# Nanobody variants against a bacterial nucleotidyl transferase domain

The target is a bacterial polymerase nucleotidyl transferase domain-containing protein.

Target sequence: MDNEEYKEDIQKLSVEAIYNKYIISGDIWYFRNKYGYNWFEEYDRFKMFISNKLGVHYNDIAVAGSAKLGFSLNPKKNFRAFNDESDIDIIVISQKYFYLFWDSYRKDSYAEIRTPYFNKVCFSIFRKYIIFDGFSKTNPEYLKWLKKTQGFEKDLQLDFEIENDIHYRIFESWDAAKDYYMSSIAKAKKIIQEK

Starting nanobody, numbered sequentially rather than by an antibody scheme: QVQLQESGGGLVQAGGSLRLSCAASGSSNYKFDFDWDRQAPGKQRELVATIDEDGDTDYADSVKGRFTISRDNAKNTVYLQMNSLKPEDTAVYYCNALRILDDDDFRSYWGQGTQVTVSS

Predicted structure:
């Protein structure tokens, strides 16, 4: 029952202490719950599958979010437990992909393509991560990414008996990912303190 | 899971009107931004119109004054009213829904597309 402990911790602990307690942990709840004692072998196999399909080293892939913890750290989701409607969030560390998508988005801005989420996407790029779903549905690199990830998604889901949607987030570096999660915890603390 | 159900496409004469609908089902608790894109044969997909959860809209220059996007939040449904249709409006029209929890927690859902054909 770790979301109840988190609800206390978000009020009492510093951002750094929460990050150290919840994010640095090597435990992956989804895989432990599904595969039991030998879950780390299946988790390594899962990362290797994605690594091969994306051309990214498997040590630069990690499950994050509620699939990692068994519950959401986001107060806007009411810290809900992972369930059948939850996404499996995968972070991918890649400078190659990060700069590819930044360059593609920059080209959209010169082509006078309407970009209704421009400020949000630019904010993410400035902080060295990509929010794909904020890209225009006409962006060619985003369409290539969708074709690639959707092209192997069924095989991945069958191989690992996953029914949840799989969502990817690109970070330029592990430092960028760390900053993202530290910021997310800080936002969650502010939301809870304002209640 | 969120699913999008599109309707309203078809054949219409130039100068005519057509109304597209797209309903998002799967959870009544989600708030969505919606957009309509289109893709004509041999062309890149282009954004047509957007509407956010507050009802604020934006339009491509090629459709301003002719097309109106609207929404019914109780039904999680978006509409595209297309007036004064021209042959160059012929395309597959795609509904897209974006679930936004905060600035960095987006999830997108895509419709299958519906054909709109405007005869001269």
């Amino acid at each position: 029952m770790d979301n109840e402990e988190y609800k206390e911790d978000i009020q009492k602990l510093s951002v750094e202490a929460i990050y150290n307690k919840y994010i640095i942990s090597g435990d992956i709840w989804y895989f432990r719950n599904k595969y039991g004692y030998n879950w780390f072998e299946e988790y390594d196999r899962f990362k290797m599958f994605i690594s091969n399909k994306l051309g990214v080293h498997y040590n630069d892939i990690a499950v994050a979010g509620s699939a990692k913890l068994g519950f959401s750290l986001n107060p806007k989701k009411n810290f809900r437990a992972f369930n059948d409607e939850s996404d499996i969030d995968i972070i991918v560390i890649s400078q190659k992909y990060f700069y590819l998508f930044w360059d593609s988005y920059r080209k959209d801005s010169y082509a006078e393509i309407r970009t209704p989420y421009f400020n949000k996407v630019c904010f993410s790029i400035f902080r060295k991560y990509i929010i794909f779903d904020g890209f225009s549905k006409t962006n060619p690199e985003y369409l290539k990414w969708l074709k690639k990830t959707q092209g192997f998604e069924k095989d991945l889901q069958l191989d690992f008996e996953i029914e949840n949607d799989i969502h990817y987030r690109i970070f330029e570096s592990w430092d960028a990912a760390k900053d993202y999660y530290m910021s997310s915890i800080a936002k969650a603390k502010k939301i809870i303190q304002e209640k | 899971q969120v699913q999008l159900q599109e309707s309203g496409g078809g054949l219409v004469q130039a100068g005519g009107s057509l109304r597209l609908s797209c309903a998002a089902s799967g959870s009544s608790n989600y708030k969505f931004d919606f957009d309509w894109d289109r893709q004509a044969p041999g062309k890149q997909r282009e954004l047509v119109a957007t509407i956010d959860e507050d009802g604020d809209t934006d339009y491509a220059d090629s459709v301003k004054g002719r097309f109106t996007i609207s929404r019914d939040n109780a039904k999680n449904t978006v509409y595209l009213q297309m007036n004064s249709l021209k042959p160059e409006d012929t395309a597959v029209y795609y509904c897209n829904a974006l679930r936004i929890l905060d600035d960095d927690d987006f999830r997108s859902y895509w419709g299958q597309g519906t054909q709109v054909t405007v005869s001269s």

Every structure and binding effect here comes from computation, not experiment.

## 1. What do L98V and F106L do in CDR3?

Together they are predicted to strengthen binding. The starting nanobody has no reliable placement, but now its Val98 rests against target Tyr117, and its Leu106 nestles among target Tyr117, Lys120, Ile131 and Asp133. Smaller hydrophobic side chains may fit better here, though neither swap is tested alone. This variant becomes the parent, the best design so far and the base for further swaps.

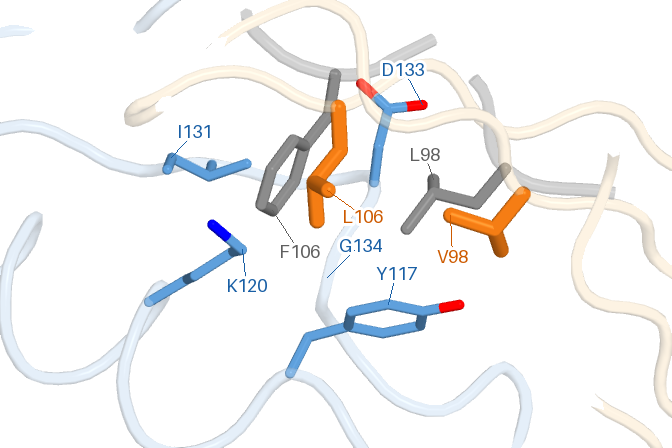
F106L and L98V near target Tyr117, Lys120, Ile131 and Asp133, with old side chains gray, new ones orange and target residues blue. In every panel, a dashed line is a polar contact in that particular model; the text counts only contacts that most of the models share.

## 2. How do L106T and R107K fare?

Predicted affinity falls sharply, and the parent stays. In the parent, Arg107 forms salt bridges with target Asp87 and Asp89 and hydrogen-bonds to His167. Lysine keeps the charge but lacks arginine's broad hydrogen-bonding group, while threonine offers less nonpolar surface than Leu106. Either could explain why the docking becomes uncertain.

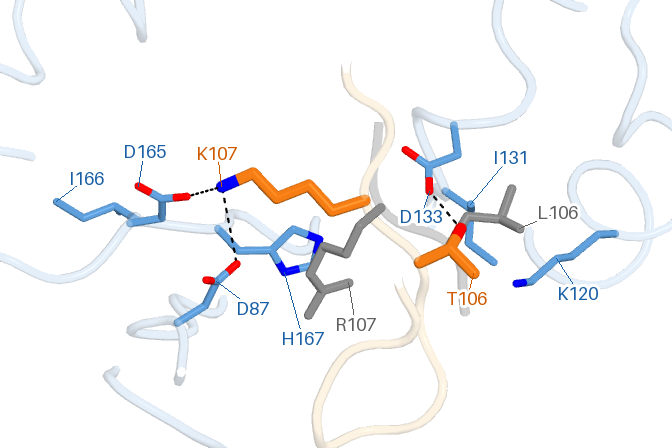
R107K and L106T near target Asp87, Ile131, Asp133 and His167.

## 3. What about D33E, L106F and S108I?

This variant is a poorer predicted binder, with no dependable placement, and is dropped. It lengthens CDR1's Asp33, which hydrogen-bonds to target Tyr117, and enlarges Leu106 and Ser108, which both touch target Asp133. Crowding is a plausible cause.

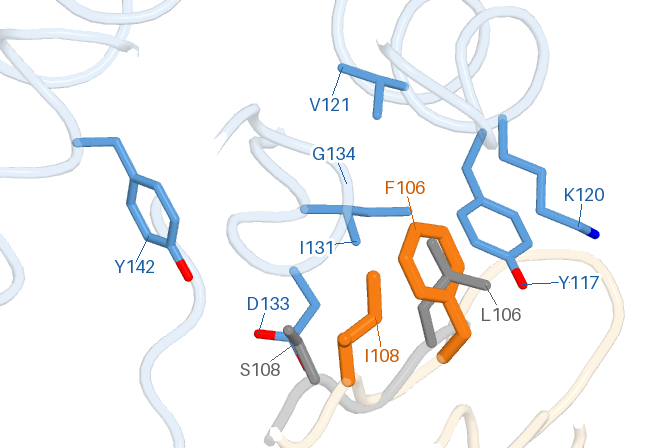
L106F and S108I near target Tyr117, Ile131, Asp133 and Tyr142.

## 4. What follows from D33P and D105L?

The pair is predicted to be very harmful, so the parent stands. Neither new side chain can reproduce Asp33's hydrogen bond to target Tyr117 or Asp105's salt bridge to target Arg169, and the nanobody no longer settles in a clear position.

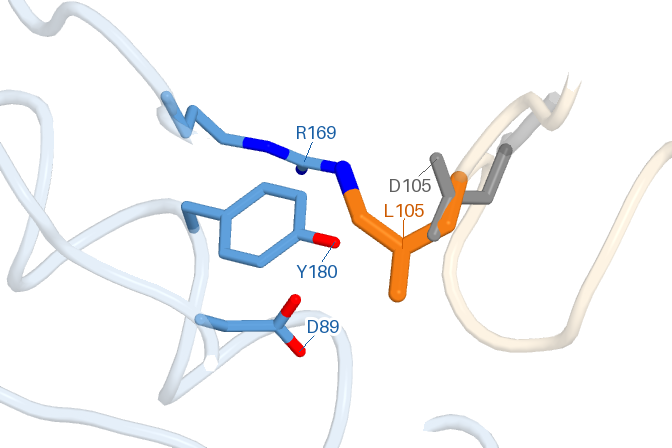
D105L near target Asp89, Arg169 and Tyr180.

## 5. How does the nanobody respond to D33T, N96G and R107N?

Predicted binding weakens greatly, the placement is unreliable, and the variant is set aside. The parent's Asn96 only grazes target Lys137, while its Asp33 bonds to Tyr117. The likeliest loss is Arg107, since short, neutral asparagine cannot form its salt bridges to target Asp87 and Asp89.

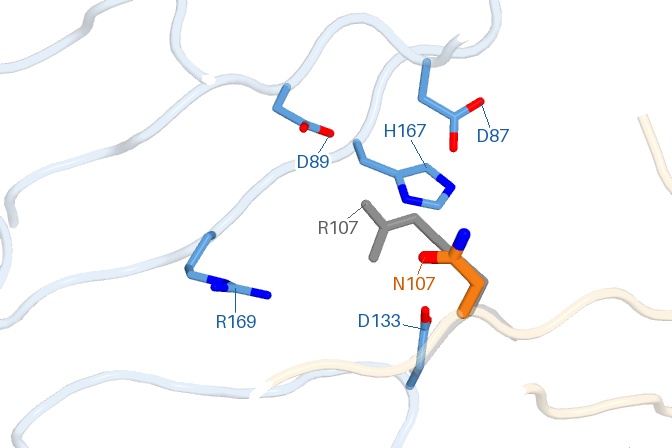
R107N near target Asp87, Asp89, His167 and Arg169.

## 6. What happens with D102S and D105P?

The result is a much poorer predicted binder, without a trustworthy docking, and the parent remains. Its Asp102 merely brushes target Asn74 and Lys120, so suspicion falls on position 105, where proline removes the charge facing target Arg169 and constrains the CDR3 backbone.

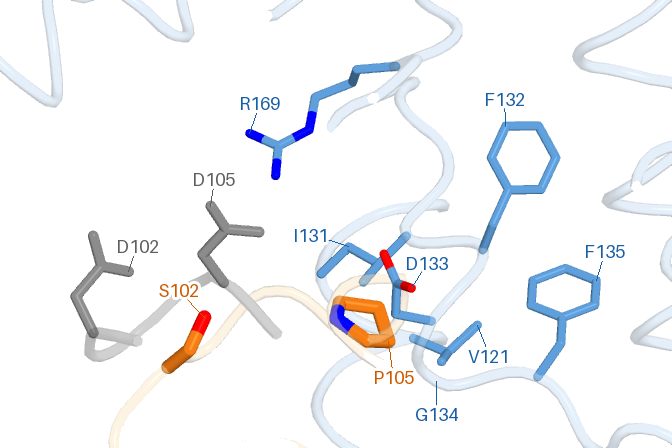
D102S and D105P, with the variant laid onto the parent's pose, near target Ile131, Asp133 and Arg169.

## 7. What do F34W and T50D do in CDR1 and CDR2?

Predicted affinity rises, making this the new parent. Thr50 had no lasting target contact, whereas Asp50 forms a salt bridge with target Arg114. The nanobody's Leu47 and Asp58 also reach that arginine, Asp58 through another salt bridge. Position 34 makes no steady contact before or after, so any contribution is presumably indirect.

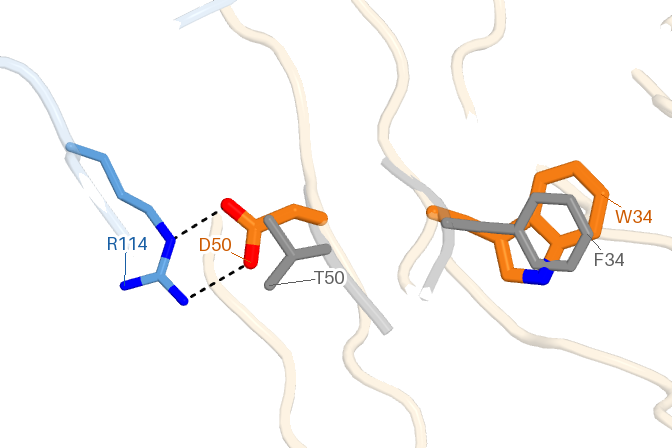
T50D and F34W with target Arg114.

## 8. What is the effect of D104E and D105G?

They are predicted to weaken binding severely and are not kept. Asp104's salt bridge to target Lys120 dwindles to a glancing contact with glutamate, and Gly105 loses the bridge to target Arg169. An acid's reach may matter as well as its charge.

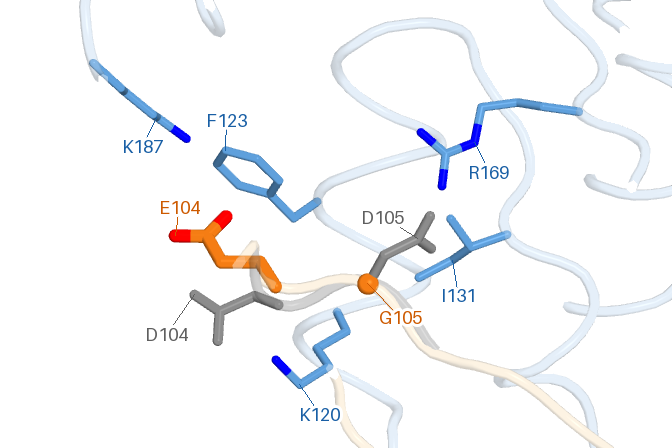
D104E and D105G near target Lys120, Arg169 and Lys187.

## 9. How do D56N and S108A compare with the parent?

Predicted affinity falls, and the parent is retained. CDR2 position 56 has no steady target contact either way. Ala108 keeps the backbone hydrogen bond to target Asp133 but loses serine's side-chain bonds to Asp133 and Tyr142. That loss may outweigh a new salt bridge from nanobody Asp104 to target Lys187.

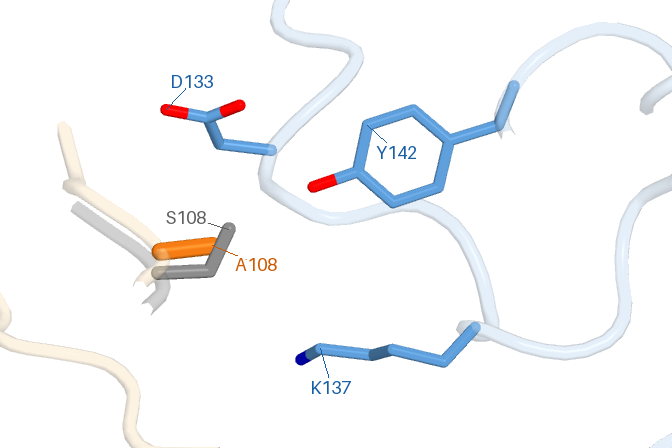
S108A near target Asp133, Lys137 and Tyr142.

## 10. What comes of D33N, R107N and S108N?

The trio is predicted to be strongly harmful and is discarded. Asparagine can hydrogen-bond, but it removes Asp33's charge beside target Tyr117, cannot replace Arg107's salt bridges, and adds bulk beside target Asp133. With the placement uncertain, the causes cannot be separated.

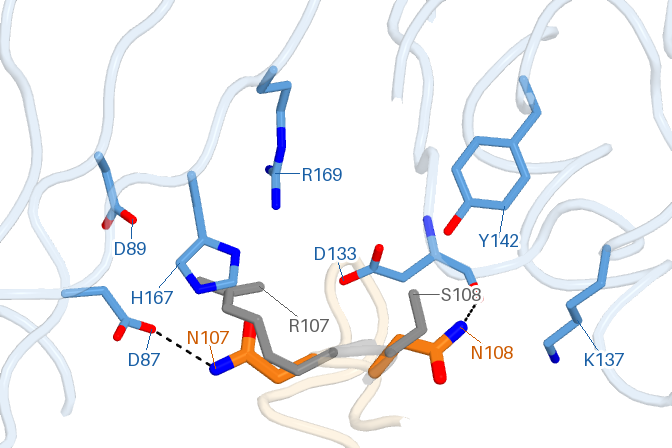
R107N and S108N near target Asp87, Asp89, Asp133 and Tyr142.

## 11. What do D35T and N96K change?

They give a poorer predicted binder, leaving the parent in place. Asn96 lay against target Lys137; Lys96 instead hydrogen-bonds to the target backbone at Asp133 and Phe135. Thr35 loses aspartate's faint contact with Lys137, and nanobody Arg45 comes close to that lysine. The more positive surroundings probably suit it badly.

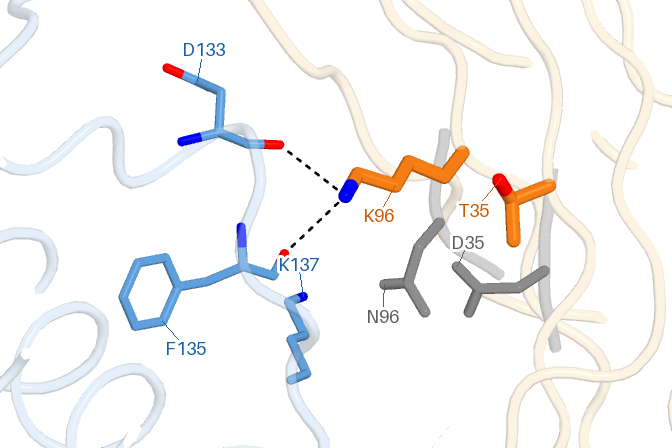
N96K and D35T near target Asp133, Phe135 and Lys137.

## 12. Where do D50Q and D105Q lead?

Predicted affinity drops steeply, so neither is carried forward. Gln50 trades a salt bridge to target Arg114 for a hydrogen bond. Gln105 gives up target Arg169 and hydrogen-bonds to Tyr180 instead. Neutral bonds apparently do not make up for the lost charge pairs in this variant.

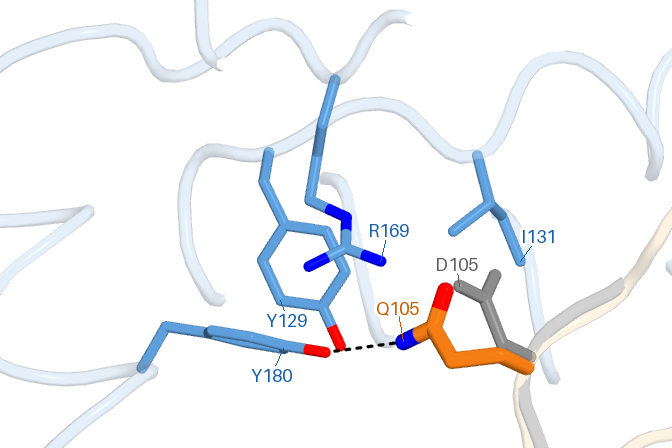
D105Q near target Tyr129, Arg169 and Tyr180.

## 13. How do V98R and I100D perform?

They are predicted to weaken binding greatly, and the parent holds. Its Val98 and Ile100 both lean on target Tyr117. Charged replacements probably suit this nonpolar contact poorly, and no convincing docking emerges.

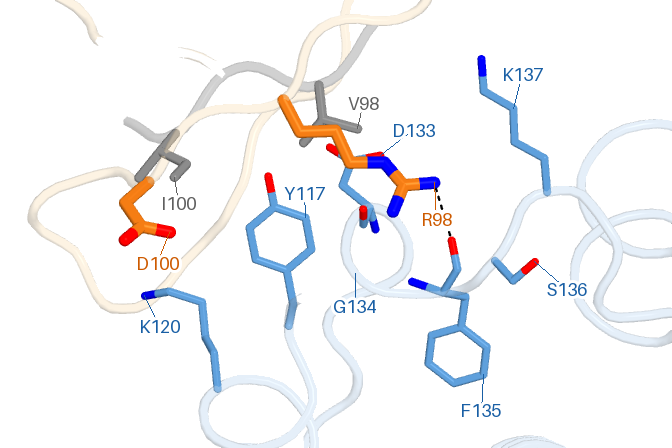
V98R and I100D near target Tyr117, Lys120 and Asp133.

## 14. And V98I with L106R?

This is a far poorer predicted binder, with an unresolved placement, and it is dropped. Isoleucine adds only a little bulk beside target Tyr117. Arginine is the likelier problem, putting a long, positive side chain where Leu106 touched target Lys120.

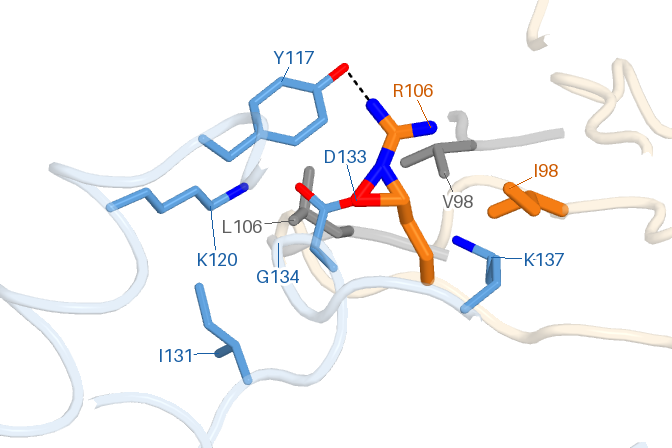
L106R and V98I near target Tyr117, Lys120, Ile131 and Asp133.

## 15. What results from D33Y, D50T and I100P?

The combination is predicted to be helpful and becomes the parent. Tyr33 exchanges aspartate's hydrogen bond to target Tyr117 for contact with Thr115 and Pro116, a good surface for an aromatic ring. Pro100 keeps isoleucine's contact with Tyr117 and may stiffen CDR3.

Thr50 still touches target Arg114 without a salt bridge. Nanobody Asp58 also loses its bridge there, but Asp52 gains one, suggesting that the acid's position can vary. No single swap can be credited.

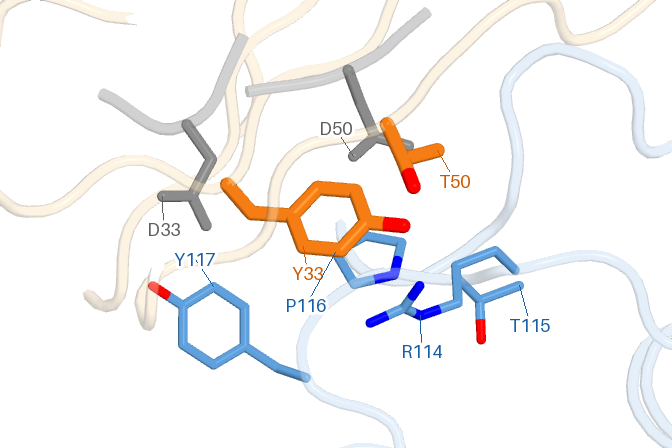
D33Y and D50T near target Arg114, Thr115, Pro116 and Tyr117.

## 16. What do R99A and L101V do?

Predicted affinity rises, and both swaps are kept. Their own contacts do not explain this: position 99 still only skims target Tyr117, and position 101 has no steady partner. CDR3 may settle differently. Nanobody Tyr33 gains a hydrogen bond to target Arg114's backbone and Asp35 gains a salt bridge to Lys137, although Val98 leaves Tyr117 and Ser108 loses its side-chain bond to Asp133.

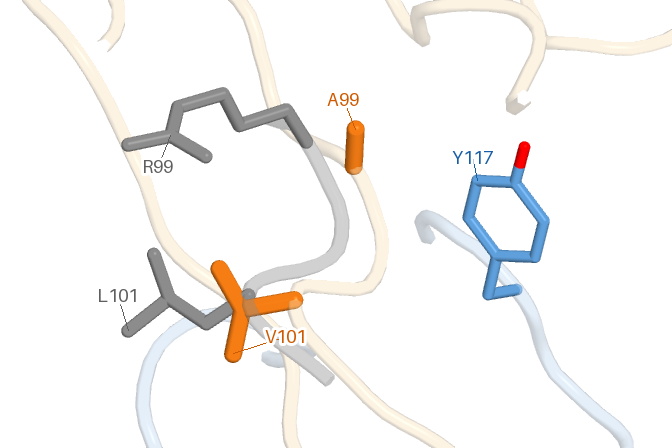
R99A and L101V with target Tyr117.

## Which design is best overall?

Variant 16 is a far better predicted binder than the start, with a confidently modelled interface. It carries D33Y, F34W, L98V, R99A, I100P, L101V and F106L.

Final sequence: QVQLQESGGGLVQAGGSLRLSCAASGSSNYKFYWDWDRQAPGKQRELVATIDEDGDTDYADSVKGRFTISRDNAKNTVYLQMNSLKPEDTAVYYCNAVAPVDDDDLRSYWGQGTQVTVSS

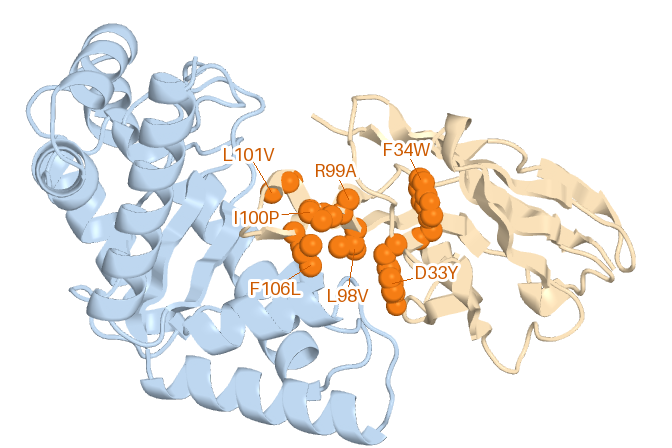
The final complex, with the target pale blue, the nanobody pale orange and side chains that differ from the start as orange spheres.

## What does this target want from a binder?

The predictions favor nonpolar contact along the target loop from Arg114 to Tyr117: an aromatic ring at nanobody position 33, compact hydrophobic residues at 98 and 100, and leucine at 106 between target Tyr117, Lys120, Ile131 and Asp133.

Around this patch, they favor complementary charges. Nanobody Asp52 and Asp58 meet target Arg114, Asp35 and Asp37 meet Lys137, Asp103 and Asp104 meet Lys187, and Asp105 meets Arg169. Nanobody Arg107 pairs with target Asp87, and small Ser108 bonds to Asp133 through its backbone.

They disfavor replacing Asp105, Leu106, Arg107 or Ser108, putting charges at 98 and 100, and adding positive charge near target Lys137. Because every variant combines swaps, these preferences for individual positions remain inferences.